Biochemist: The target is a lipocalin/cytosolic fatty-acid binding domain-containing protein from Schistosomatidae.

Target sequence: MAELVGTWKFVESSNMDELFSELGAPKDVFHASLEYKPTLVISLGDNELHMKMITNTIETEQSYELGKEVEELTLDGRIVLAYVTVESDKKLVHIQRHGFSKTVITREVYDDILITTIKNQNQTATIKYQRV

Starting minibinder: QTIPEAKAEMYRLLDELRPEIKGMSLDELQKVLEEMPKYKRLDELYEEAGKSKDPKAPALKQKILVRAVIILFEAAGKIKFLGEFQ

Here is the predicted structure of the unmutated complex.
Amino acid sequence: MAELVGTWKFVESSNMDELFSELGAPKDVFHASLEYKPTLVISLGDNELHMKMITNTIETEQSYELGKEVEELTLDGRIVLAYVTVESDKKLVHIQRHGFSKTVITREVYDDILITTIKNQNQTATIKYQRV
Amino acid sequence: QTIPEAKAEMYRLLDELRPEIKGMSLDELQKVLEEMPKYKRLDELYEEAGKSKDPKAPALKQKILVRAVIILFEAAGKIKFLGEFQ
Repeated sequence: MAELVGTWKFVESSNMDELFSELGAPKDVFHASLEYKPTLVISLGDNELHMKMITNTIETEQSYELGKEVEELTLDGRIVLAYVTVESDKKLVHIQRHGFSKTVITREVYDDILITTIKNQNQTATIKYQRV
Repeated sequence: QTIPEAKAEMYRLLDELRPEIKGMSLDELQKVLEEMPKYKRLDELYEEAGKSKDPKAPALKQKILVRAVIILFEAAGKIKFLGEFQ
């Protein structure tokens, strides 16, 4: 059973503006849509990862068959090819490809803390969540 | 075209585009969206706002992009509105 499963409340983030700039994404898209510090809900079932992102005004959802490329619409409006693997009970890797661009997202659990790391080219951003 | 007129056109285009893309998969959207006249017109409004010297133009540019992303999520059935979304 993955330790990743659960409800995770946003705590803080760093370097997100620089990451969005490197992705060519308008930073205000993310702020306008998610300004209320979203809650992340992670569940697993039948070789599938399901993720919801919940704010005061919207709830989005995405599903990923593990170990298989699936299409994903990002919050900055890109349609990417996503590839998700669970590395351990505490860690997943989520790769997004769009043209020649590759973004590597890792999500790793340390007790009741979830650290999401997002790396594209020369920028790395982090988001910290706490288990609810 | 004034900023208020462009903003009104943006909302009209979004309202008209929404039923045209309803229920499309991401694969379908990726193939057709850039060819759709109403989407192309939204892109023109976005680009013209980016070139405008009007102090209200940057806000319009951002609003066009945000609203376009939201209707894409809506079309794909991947968003739920939990309260008033302005």

Structural biologist: Every structure and binding outcome here is computed, not measured.

Biochemist: What is the verdict on the binder edit D27G?

Structural biologist: Predicted beneficial, and it is kept. In helix 2, D27 makes a backbone hydrogen bond to target E71 but puts its negative charge near that glutamate. Glycine keeps the bond and probably relieves the repulsion.

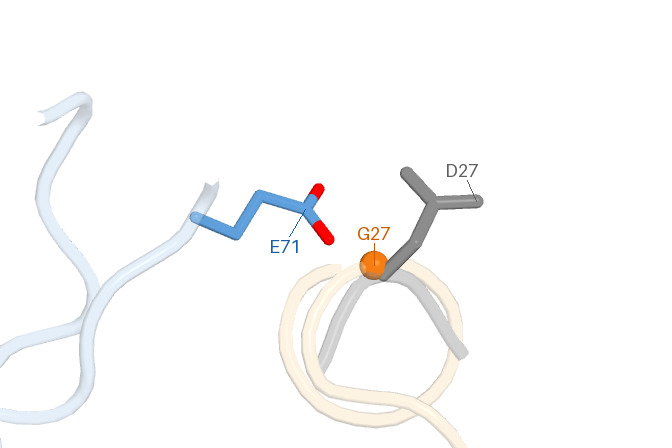
D27G beside target E71, with the old side chain gray, the new one orange and target residues blue. These views use one predicted model apiece and draw its polar contacts as dashes; the text counts only contacts that most of the models share.

Biochemist: Is Y46R/F81W a gain, a loss or neutral for binding?

Structural biologist: A predicted gain, so both edits carry forward. Position 46 in helix 3 still only grazes target P26, and the larger ring at strand position 81 still rests on target I58. Binder L33 also gains contact with target I79. Neither edit can be credited alone.

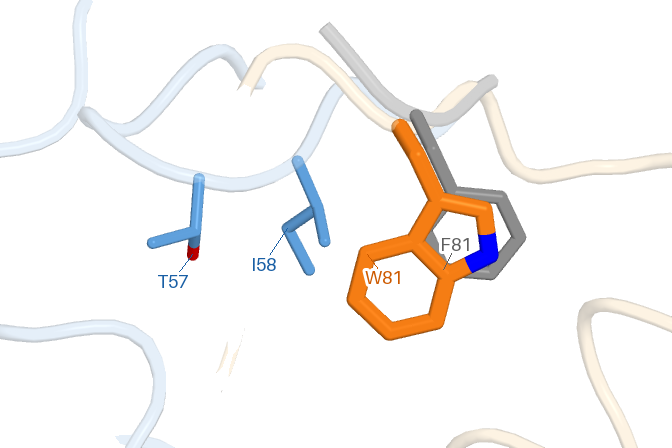
F81W with target T57 and I58.

Biochemist: How would you classify the effect of L26Y/K80G on affinity?

Structural biologist: Strongly detrimental, as modelled. Tyrosine in helix 2 adds target L73 to leucine's contacts with E71 and E72. Glycine keeps the backbone bond to target E59 but loses lysine's packing there, and may loosen the strand. Binder L33 and F73 also lose target I79 and T74, respectively.

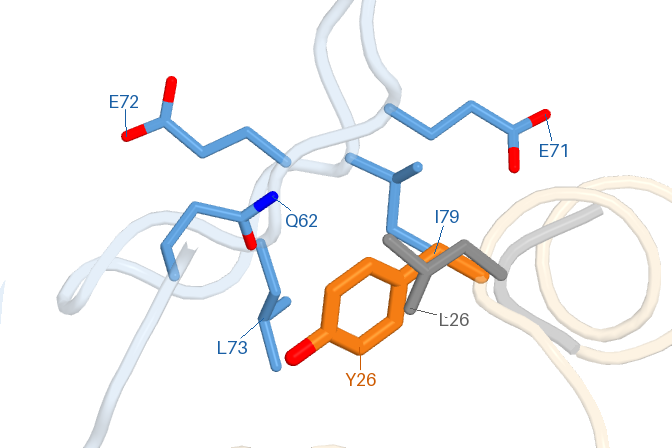
L26Y among target Q62, E71, E72, L73 and I79.

Biochemist: If L65A/G83E were the only difference from the best design so far, would binding remain the same?

Structural biologist: Yes, roughly, in the prediction, and the edits are not kept. Alanine in helix 4 gives up leucine's packing on target P26, D28 and V29, and loop position 83 loses its backbone bond to target T57. Binder F85 now meets that threonine, which might compensate.

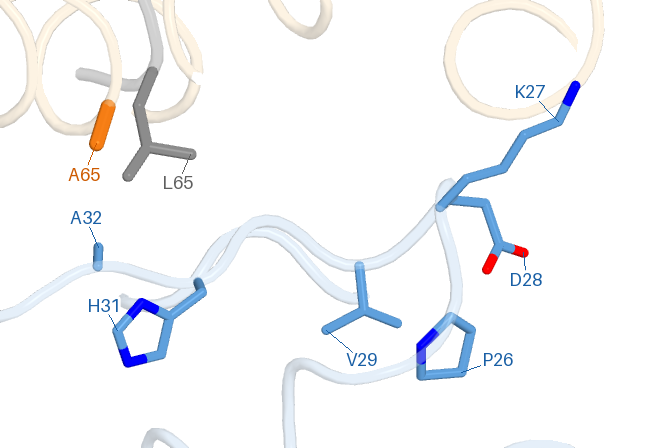
L65A with target P26, D28, V29 and their neighbours.

Biochemist: Does L26A weaken or strengthen the binder's grip?

Structural biologist: It weakens the predicted grip. Leucine lies against target E71 and E72, whereas alanine meets E71 and L73. Helix 4 contacts shift, and binder L33 loses target I79. A methyl group probably fills this site less well.

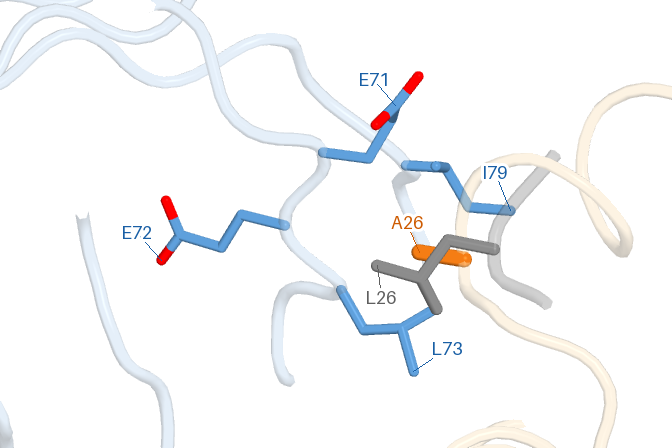
L26A with target E71, E72, L73 and I79.

Biochemist: What is the verdict on K78I/I79F?

Structural biologist: Predicted to be very detrimental. Beforehand, binder K78 pairs its backbone with target E61, and binder I79 sits on target I58 and T60. The variant cannot be placed reliably, so its contacts offer no explanation.

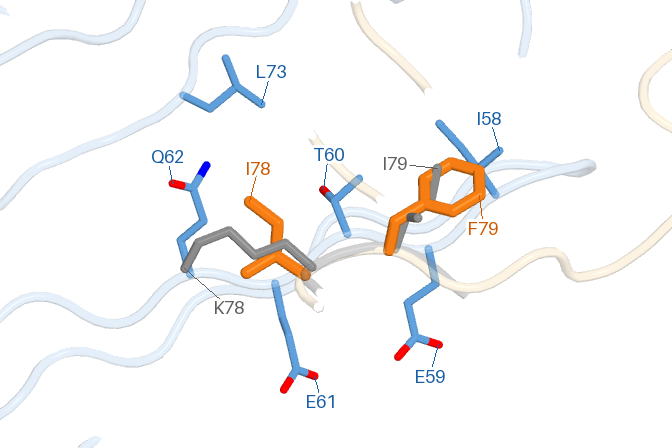
K78I/I79F with target I58 through Q62 and L73.

Biochemist: Would you label G27H/G83T a gain, a loss or neutral?

Structural biologist: A large computed loss. G27 only brushes target E71 in the best design so far, while histidine packs and hydrogen-bonds there. However, threonine loses glycine's backbone bond to target T57, and binder L33 and K80 lose packing. G83E loses that bond too in a neutral variant, so the bond alone seems an insufficient explanation.

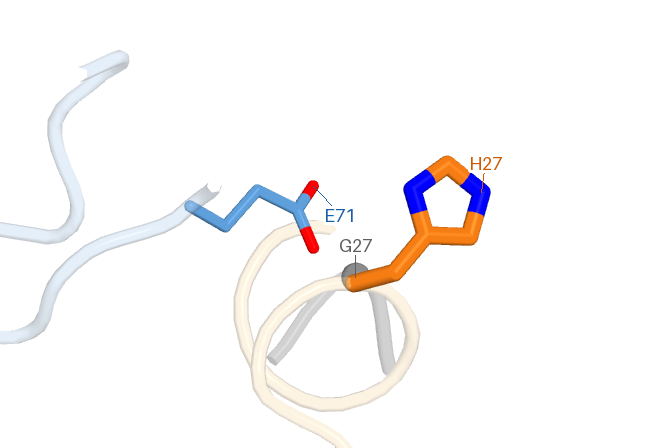
G27H beside target E71.

Biochemist: Is G77R in the binder enhancing, neutral or detrimental?

Structural biologist: Highly detrimental to predicted affinity. Either residue at this loop position hardly reaches target E61, though binder L33 loses target I79. The contacts explain little; perhaps the loop needs a backbone shape that glycine adopts more easily.

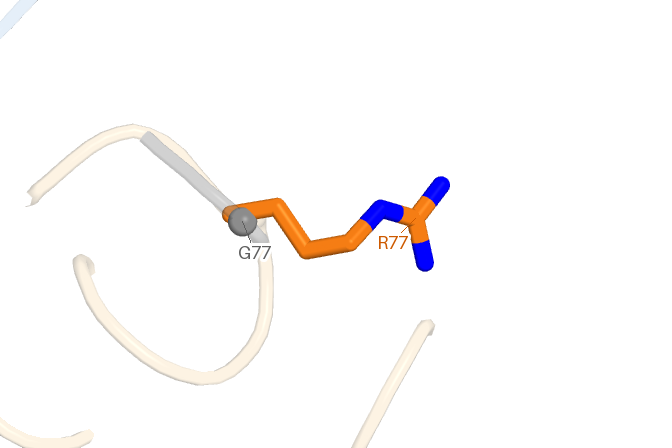
Binder G77R, with no target residue close enough to draw.

Biochemist: With only L33K/W81F changed, would binding stay the same?

Structural biologist: No, it is predicted to increase, making this the best design so far. Position 33 in helix 2 trades packing on target I79 for a hydrogen bond to the backbone of target G77, a suitable partner for lysine's amine. The restored F81 stays on target I58, now joined by binder F85. Either edit could be responsible.

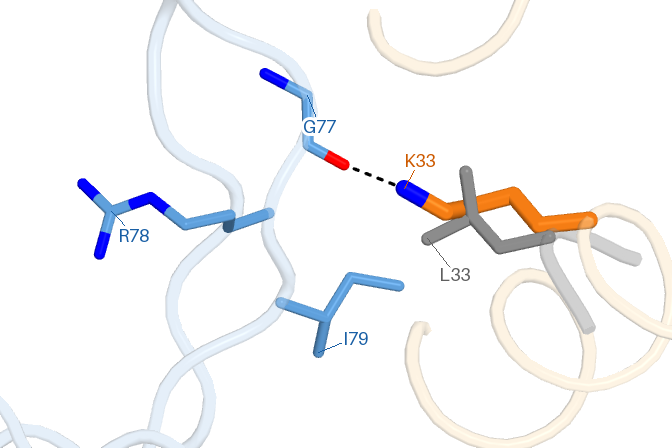
L33K with target G77, R78 and I79.

Biochemist: Does L26F/V69E tighten or loosen the hold?

Structural biologist: It greatly loosens the modelled hold. Phenylalanine keeps target E71 but exchanges target E72 and L73 for I79. In helix 4, valine rests on target G77, whereas glutamate only skims target V29, D76 and G77. Placing an acid near that aspartate may add to the cost.

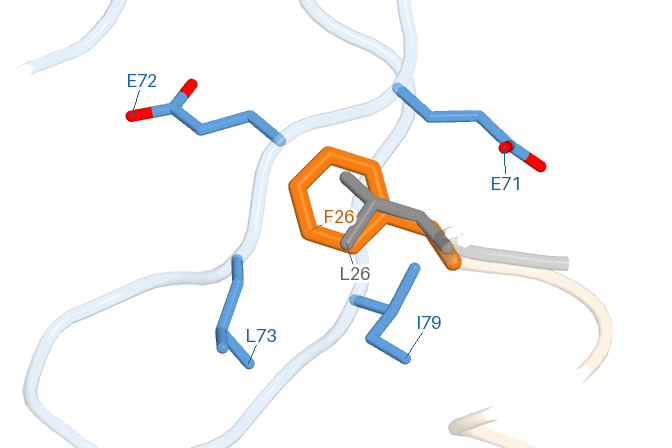
L26F with target E71, E72, L73 and I79.

Biochemist: And the verdict on L26K/F73Y?

Structural biologist: Strongly detrimental, by prediction. Lysine bonds to the backbone of target E71 but loses target L73. Tyrosine in helix 4 retains packing on target T60 and L73 and bonds to the backbone of target L73 and T74, but no longer packs against T74 and L75. The new polar bonds may not repay the lost nonpolar contact.

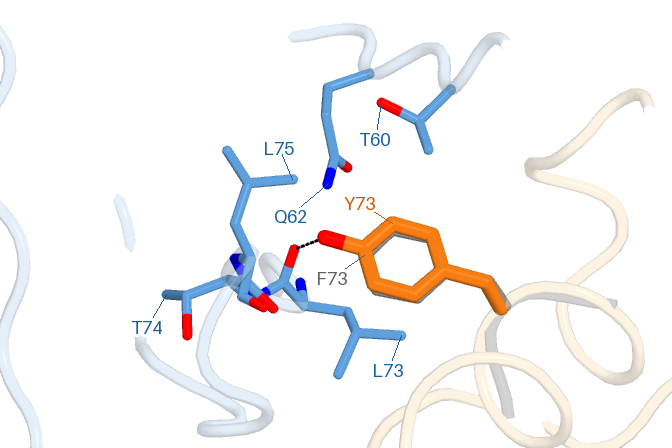
F73Y with target T60, Q62, L73, T74 and L75.

Biochemist: Gain, loss or neutral for Q62A/F85L?

Structural biologist: A computed gain, and both edits stay. Alanine in helix 4 touches target D28, as glutamine does. Loop position 85 goes from packing on target I58 to grazing T57 and I58, while binder G83 gains a backbone bond to target T57. Smaller side chains may let the backbone settle, but the edits are not tested separately.

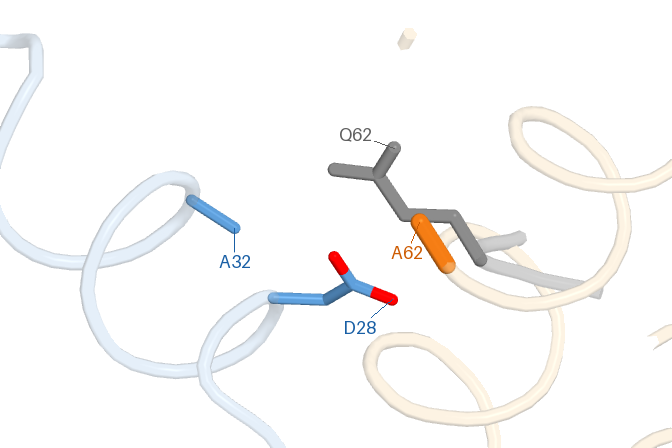
Q62A with target D28 and A32.

Biochemist: How do you classify L26N/K80E?

Structural biologist: Very detrimental to expected affinity, despite some new contacts elsewhere. Asparagine bonds to the backbone of target E71 but gives up target E72 and L73. Glutamate keeps the backbone pairing with target E59, yet replaces lysine's packing with a like charge that probably repels it.

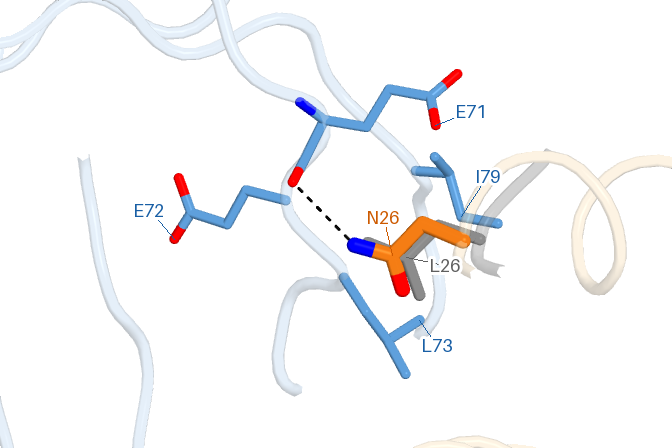
L26N with target E71, E72, L73 and I79.

Biochemist: Would binding be unchanged with just K33D/K80H?

Structural biologist: No, it is predicted to fall sharply. Aspartate cannot donate lysine's hydrogen bond to target G77 and finds no lasting contact. Histidine keeps the backbone bond to target E59 without the packing, and binder L26 loses target L73. Removing both positive charges may suit this acidic surface poorly.

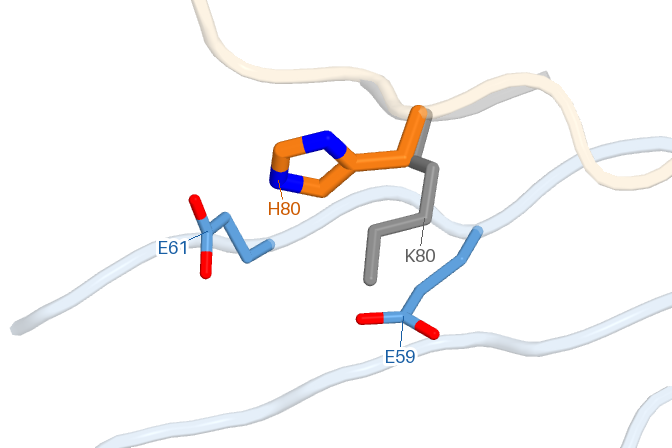
K80H with target E59 and E61.

Biochemist: Does L29N/L85F weaken or strengthen the grip?

Structural biologist: It greatly weakens the predicted grip. Beforehand, L29 in helix 2 only brushes target I79, and L85 skims target T57 and I58. The variant has no dependable bound arrangement. Since earlier designs accommodate F85, I suspect asparagine unsettles the helix.

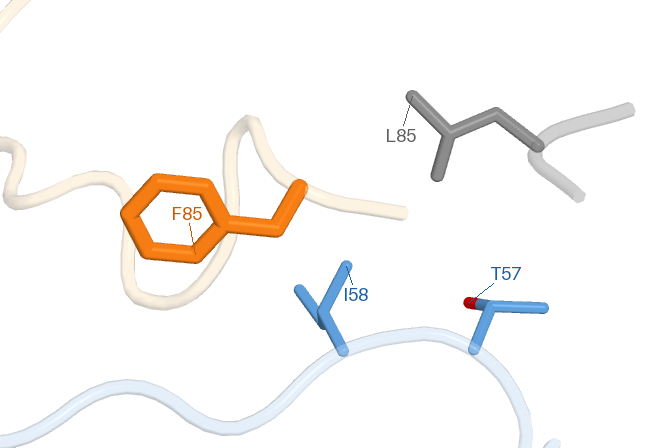
L85F with target T57 and I58, the variant laid onto the earlier design's pose.

Biochemist: What is the verdict on V69M/K80Y?

Structural biologist: Highly detrimental, as computed. Methionine replaces valine's packing on target G77 with glancing contact at target L75 and G77. Tyrosine keeps the backbone bond to target E59 but moves its packing to target E61, adding a hydrogen bond there. That apparently fails to offset losing valine's fit or lysine's charge.

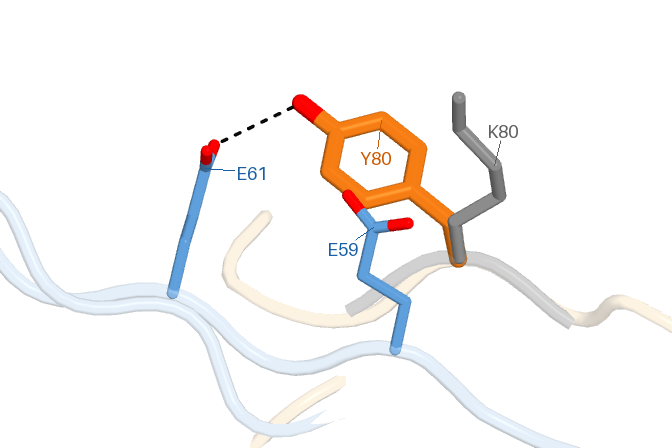
K80Y with target E59 and E61.

Biochemist: Which design is best overall?

Structural biologist: The one carrying D27G/L33K/Y46R/Q62A/F85L. It is predicted to bind far better than the start, with a confidently modelled interface.

Its sequence: QTIPEAKAEMYRLLDELRPEIKGMSLGELQKVKEEMPKYKRLDELREEAGKSKDPKAPALKAKILVRAVIILFEAAGKIKFLGELQ

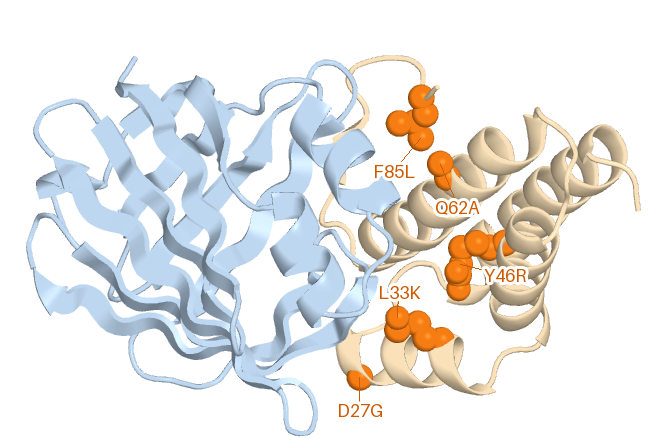
The final complex, with the target pale blue, the binder pale orange and side chains that differ from the start as orange spheres.

Biochemist: What does this target want from a binder?

Structural biologist: The predictions favor backbone pairing from binder positions 78, 80, 82 and 83 to target E61, E59 and T57, with the binder's hydrophobic I79, F81 and L82 around target I58. They also favor nonpolar packing from the helices: L26, L72 and F73 around target L73, and compact V69 on target G77. Binder L65's contacts appear more dispensable.

For charge, they favor lysine at 33 to reach the target backbone, lysine at 80 beside target E59, and glycine over aspartate at 27. They argue against shrinking binder L26 or putting arginine in place of binder G77. Less certainly, because those edits come in pairs, they disfavor aromatic or polar residues at 26, a hydroxyl at 73, and acids at 33, 69 or 80, facing an already acidic target surface.